Client: This site offers oily side chains among charged ones, with exposed backbone nearby. How does a binder cover the greasy parts while satisfying the polar groups? The target is a helix-turn-helix type 11 domain-containing protein from Mesorhizobium.

Target sequence: MPGLREAKTFEVLTALGDHEVTTAQKLAARVKVSERTIYRYIRDLRSAGAPILSEAGLGYQLRKRGSSNG

Starting nanobody, numbered sequentially along the chain: QVQLQESGGGLVQAGGSLKLSCTASGLSIEYLNIGWFRQIARKKREFVASIRASDGSTNYLDSVKGRFIISRDDAKNTLYLQMNSLKPEDTAVYYCAAALPYISLRYSEDNAYWGQGTQVTVSS

Consultant: All structures and binding effects here are computed estimates, untested by experiment. The nanobody starts with its CDR1 and CDR3 loops against the target. Each trial is compared with the baseline, the best design so far.

Client: What about Y to W at position 102? This CDR3 tyrosine rests on the target's D44 and A48.

Consultant: It is predicted to weaken binding. Tryptophan adds contacts with the target's T9 and L45, but the binder's P101 loses L45. The larger ring may crowd out its neighbor.

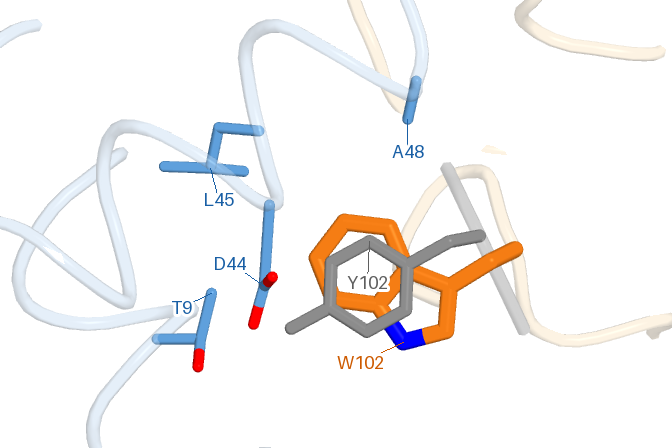
Y to W at position 102 by target T9, D44, L45 and A48, with the old side chain gray, the new orange and the target blue. These views use one predicted model apiece and draw its polar contacts as dashes; the text goes by what most predictions agree on, which may be fewer bonds.

Client: And L to N at position 100, where CDR3 lies against the target's E6, T9 and F10?

Consultant: Predicted affinity falls sharply, and no reliable binding arrangement emerges. Asparagine is close to leucine in size, but its polar amide probably suits the F10 ring poorly.

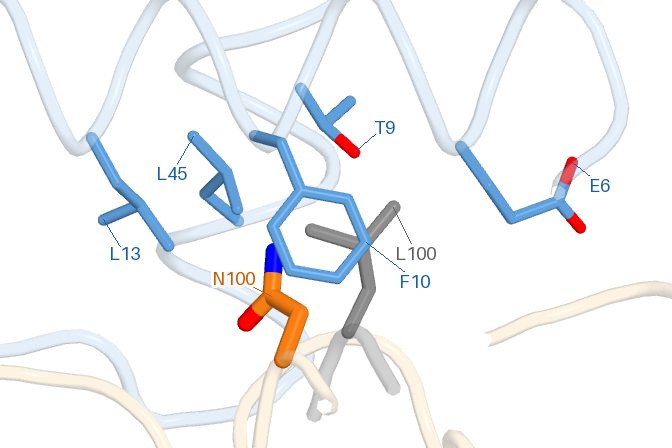
L to N at position 100, with target E6, T9 and F10.

Client: Suppose L to M at position 27, a CDR1 contact with the target's F10, comes with Y to V at position 102.

Consultant: The pair comes out far behind in the prediction, with its placement uncertain. One change adds flexibility and the other removes a ring, but this trial cannot separate them.

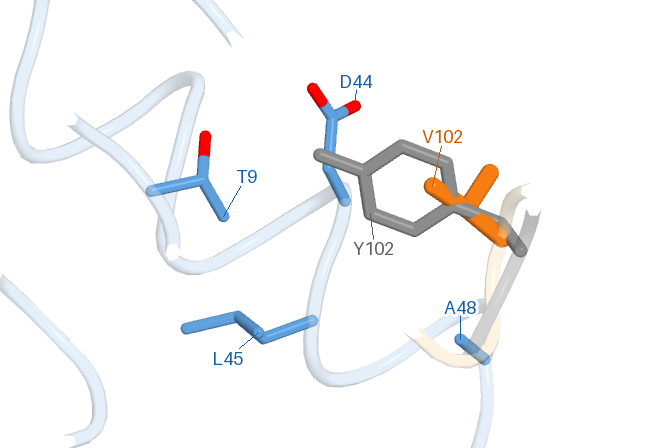
Y to V at position 102, with target T9, D44, L45 and A48.

Client: How does A to I at position 112 fare? This CDR3 alanine makes a backbone hydrogen bond with the target's M1.

Consultant: Predicted affinity rises, and I112 enters the baseline. Isoleucine only grazes the target's M1 and P2, and the backbone bonds to M1 from binder positions 110 and 112 disappear. However, the binder's N111 now meets P2, so the benefit may come from repositioning the loop.

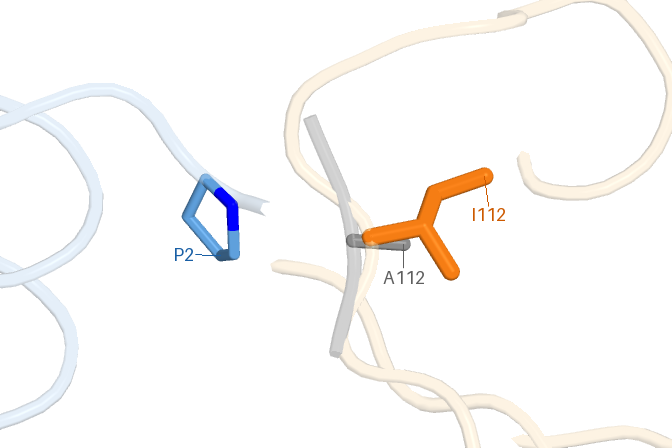
A to I at position 112, beside target P2.

Client: Then I to G at position 112, replacing that light touch on M1 and P2?

Consultant: This comes out behind in the prediction. Glycine skims the target's M1, P2 and F10, while N111 loses P2. In CDR1, S28 and E30 lose hydrogen bonds to the target's T14 and H19. A more flexible backbone may unsettle the wider interface, so I112 stays.

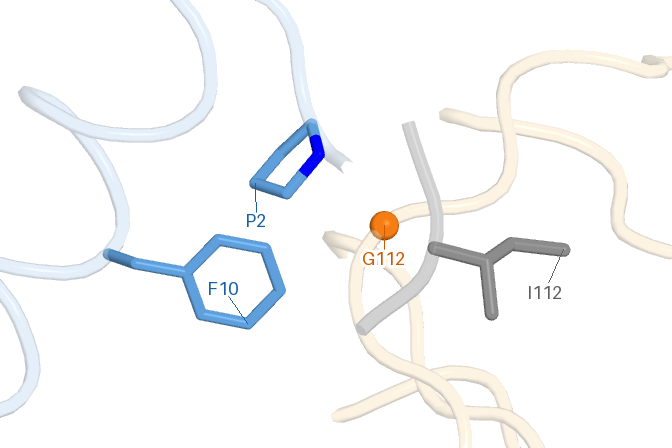
I to G at position 112, with target P2 and F10.

Client: What of E to Y at position 30? The glutamate hydrogen-bonds to the target's H19 and the backbone of R65.

Consultant: It is predicted to weaken binding greatly, leaving no trustworthy pose. A carboxylate plausibly suits this basic stretch, R63 through R65, better than a bulky neutral ring.

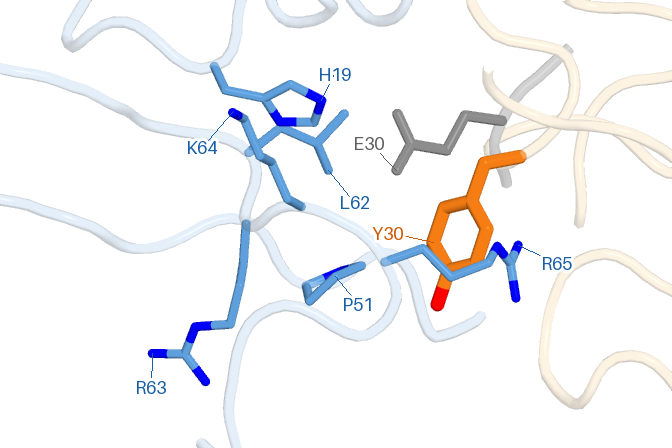
E to Y at position 30, overlaid on the earlier pose, with target H19, R63, K64 and R65.

Client: Consider L to K at position 32, where CDR1 touches the target's F10 and L13.

Consultant: Predicted affinity drops steeply, and the complex is poorly defined. Burying a charge against two hydrophobic side chains is probably costly.

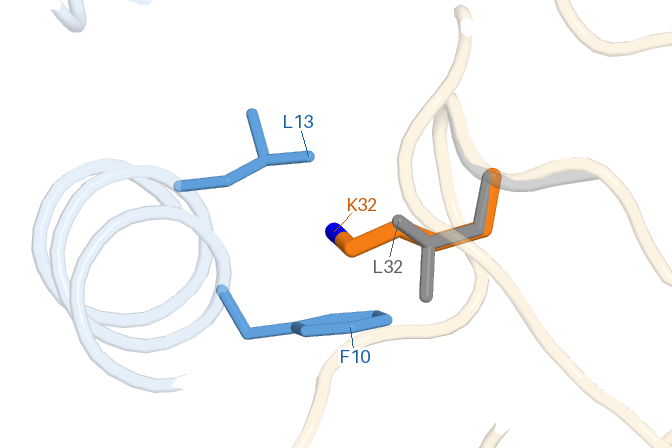
L to K at position 32, overlaid on the earlier pose, with target F10 and L13.

Client: And Y to F at position 113? That CDR3 ring sits against the target's P2 and F10.

Consultant: It lands far behind in the prediction, without a dependable pose. Only a hydroxyl is removed, and it had no evident hydrogen bond to the target, so the contacts don't explain this.

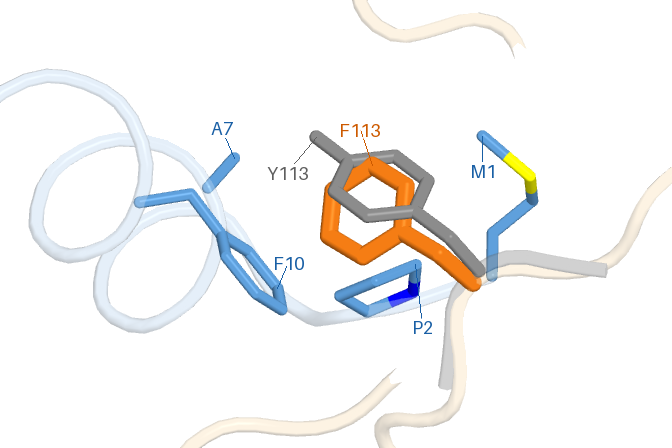
Y to F at position 113, with target M1, P2, A7 and F10.

Client: What does Y to V at position 102 do alone, at the contact with D44 and A48?

Consultant: Predicted affinity falls a long way, and the binder finds no convincing position. Valine is probably too short to replace the ring. This could account for the earlier paired result, leaving methionine at 27 unjudged.

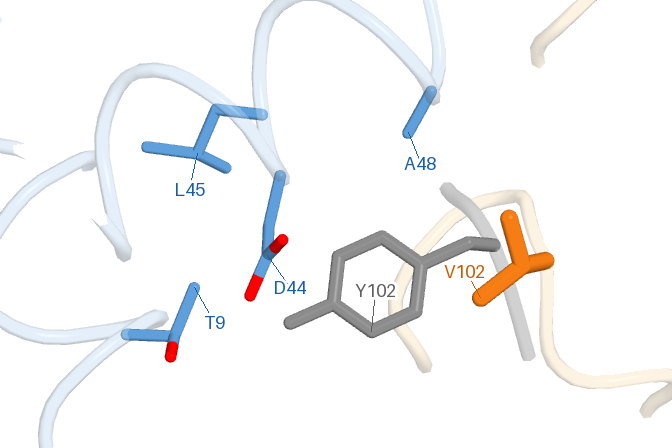
Y to V alone at position 102, with target T9, D44, L45 and A48.

Client: How about L to A at position 100, the leucine against E6, T9 and F10?

Consultant: That is predicted to weaken binding severely, with no clear docking geometry. Alanine is nonpolar, but a single methyl probably leaves the space unfilled.

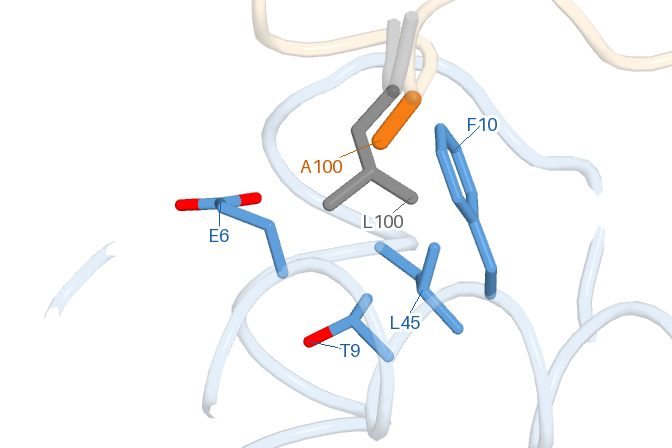
L to A at position 100, with target E6, T9, F10 and L45.

Client: Take L to I at position 27 with Y to T at position 31. L27 touches the target's F10. Y31 lies on P51, L62 and R65 and hydrogen-bonds to the R63 and R65 backbone.

Consultant: Together they come out far behind in the prediction, and the pose is doubtful. Losing the broad ring is a plausible cause, though isoleucine's different branching could also matter.

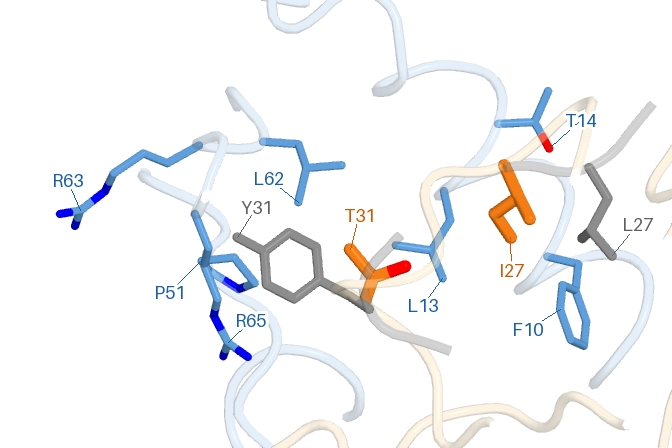
L to I at position 27 and Y to T at position 31, with target F10, P51, L62 and R65.

Client: And L to M at position 100, again facing E6, T9 and F10?

Consultant: Predicted affinity falls heavily, with no settled arrangement. Methionine is hydrophobic and similar in volume, which suggests that leucine's branched shape matters too.

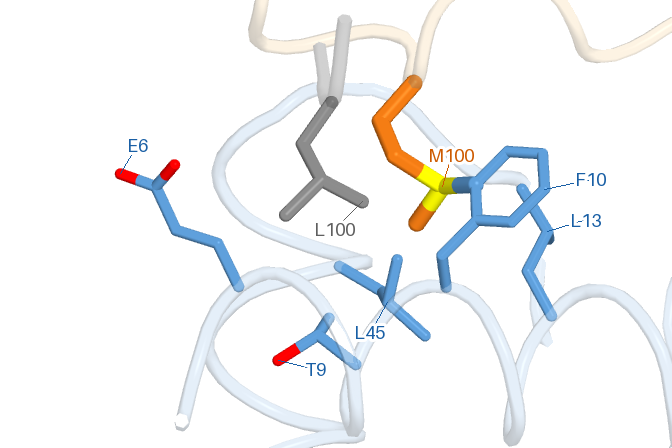
L to M at position 100, with target E6, T9, F10 and L13.

Client: What happens with P to S at position 101? This CDR3 proline nestles against the target's L45 and A48.

Consultant: It is predicted to weaken binding markedly, and the binder cannot be placed reliably. Proline offers both a nonpolar ring and a constrained backbone, and losing either could be responsible.

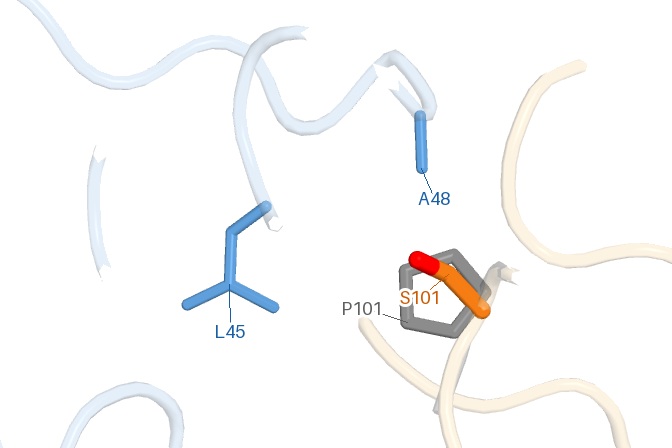
P to S at position 101, overlaid on the earlier pose, with target L45 and A48.

Client: What about L to Y at position 100, in that same spot by E6, T9 and F10?

Consultant: Tyrosine trails far behind in the prediction, with an uncertain pose. Smaller, polar, unbranched and larger replacements all fare badly, suggesting a snug fit for leucine.

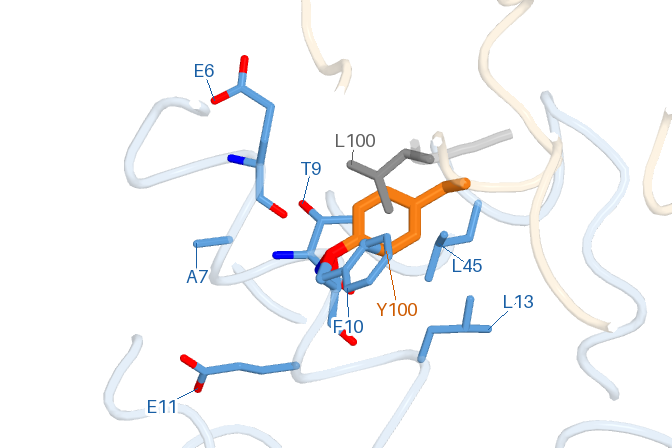
L to Y at position 100, with target E6, T9, F10, L13 and L45.

Client: Now E to K at position 30 with Y to F at position 31? Both original residues hydrogen-bond to the target's backbone around R65, and E30 also to H19.

Consultant: Predicted affinity plunges, and no credible complex forms in the model. Lysine brings positive charge to a basic stretch, while phenylalanine lacks a hydrogen-bonding group. Either or both may be at fault.

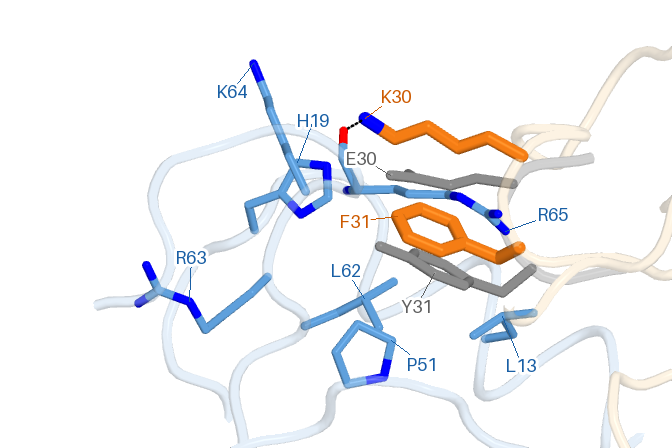
E to K at position 30 and Y to F at position 31, with target H19, R63, K64 and R65.

Client: And Y to W at position 31 with R to P at position 106? Y31 covers the target's P51, L62 and R65, whereas R106 in CDR3 has no consistent target contact.

Consultant: The pair is predicted to strengthen binding greatly, and both substitutions join the baseline. W31 keeps those packing partners and adds the target's L13. It hydrogen-bonds to the R63 backbone, though no longer to R65. The binder's E30 gains contacts with K64 and R65.

A broader ring that can still donate a hydrogen bond plausibly suits this patch. P106 makes no lasting contact but might stiffen CDR3, so neither substitution can take sole credit.

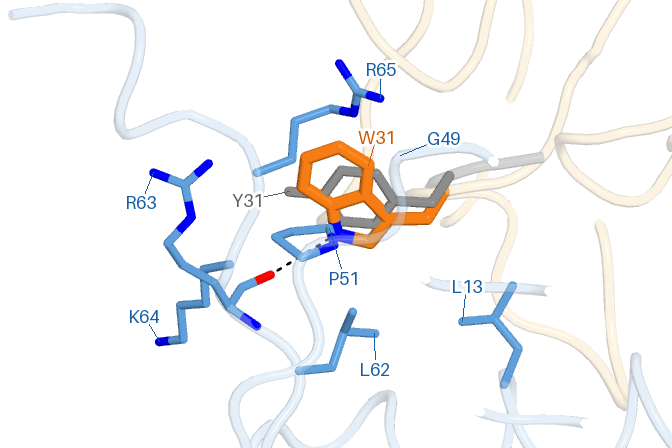
Y to W at position 31, with target L13, P51, L62, R63 and R65.

Client: How does Y to I at position 102 fare, replacing the ring on D44 and A48?

Consultant: It comes out far behind in the prediction. Isoleucine merely brushes A48 and loses D44. Given the valine and tryptophan results, tyrosine seems to offer enough reach without crowding.

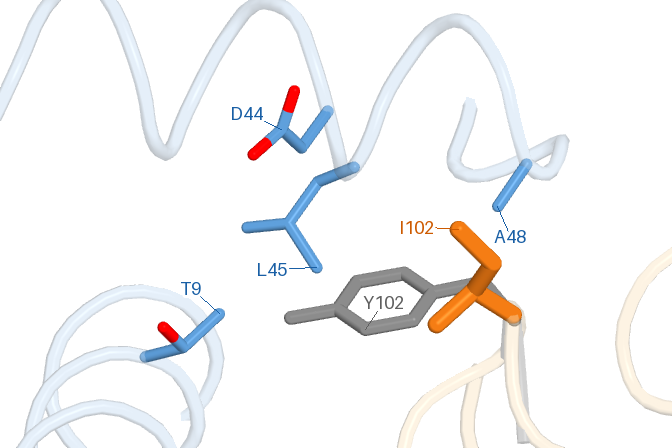
Y to I at position 102, with target T9, D44, L45 and A48.

Client: What about N to L at position 111? The asparagine touches the target's P2 and E6 and hydrogen-bonds to the G3 backbone.

Consultant: Predicted affinity falls sharply, and the pose becomes unreliable. Leucine has similar bulk but no side-chain hydrogen bonding, so it probably leaves that backbone unsatisfied.

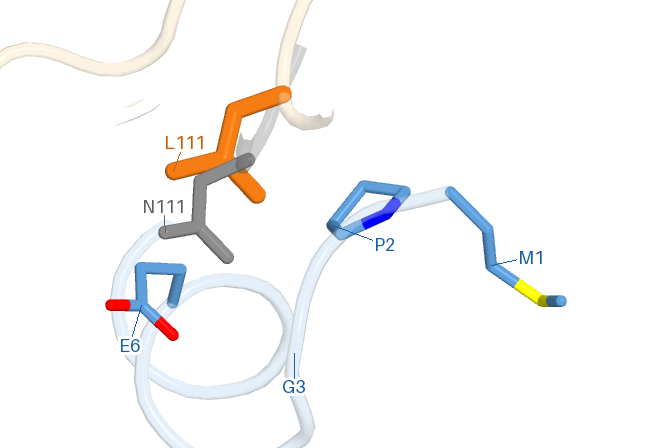
N to L at position 111, with target M1, P2, G3 and E6.

Client: And G to Y at position 26, a CDR1 residue that just grazes the target's T14?

Consultant: This is predicted to strengthen binding, and Y26 is kept. Tyrosine also makes only glancing contact with T14. The binder's S28 now presses against T14, while E30 loses K64. Replacing glycine may steady CDR1, but the contacts offer no firm explanation.

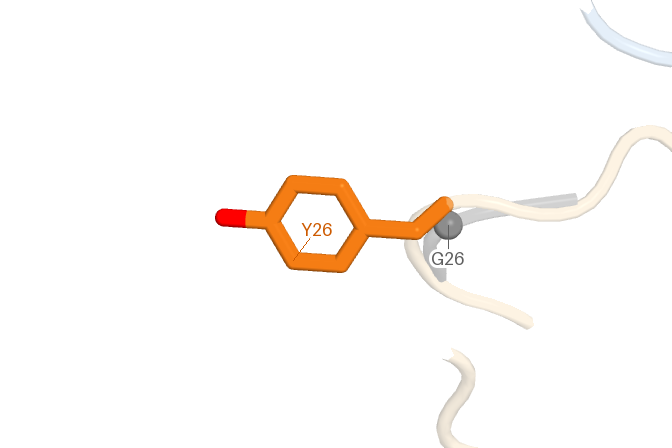
G to Y at position 26, with no target residue close enough to be drawn.

Client: Which design is best overall?

Consultant: The one carrying Y26, W31, P106 and I112. It comes out far ahead of the start in the prediction, with a confidently modeled interface.

Its sequence: QVQLQESGGGLVQAGGSLKLSCTASYLSIEWLNIGWFRQIARKKREFVASIRASDGSTNYLDSVKGRFIISRDDAKNTLYLQMNSLKPEDTAVYYCAAALPYISLPYSEDNIYWGQGTQVTVSS

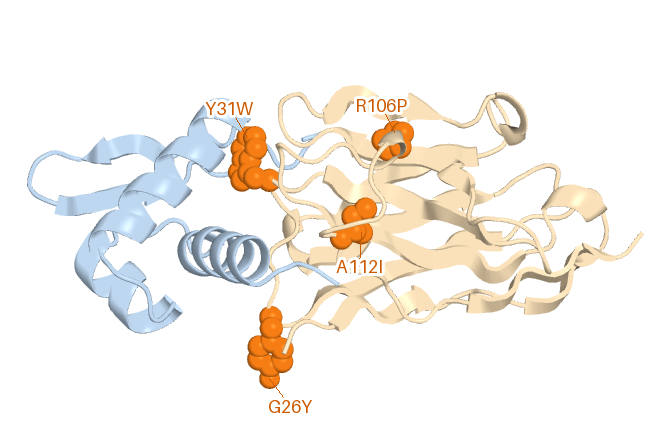
The whole final complex, with the target pale blue, the binder pale orange and side chains differing from the start as orange spheres.

Client: So what does this target want from a binder?

Consultant: The predictions favor a closely fitted nonpolar cover around the target's F10, supplied by the binder's L27, L32, L100 and Y113. Beside it, P101 and Y102 suit the helix bearing D44, L45 and A48. Position 31 appears to suit a large aromatic hydrogen-bond donor spanning L13, P51 and L62, although it was only changed in pairs.

At the polar edges, they favor acidic E30 near the target's H19 and R65, and the N111 amide at the G3 backbone. Isoleucine at 112 and tyrosine at 26 seem to help indirectly.

The predictions argue against positive charge at 32, glycine at 112, and giving up the hydrogen bonds at 30 or 111. They also disfavor resizing Y102 or replacing P101. Even conservative substitutions at L100 and Y113 come out far behind, so hydrophobicity alone appears insufficient here.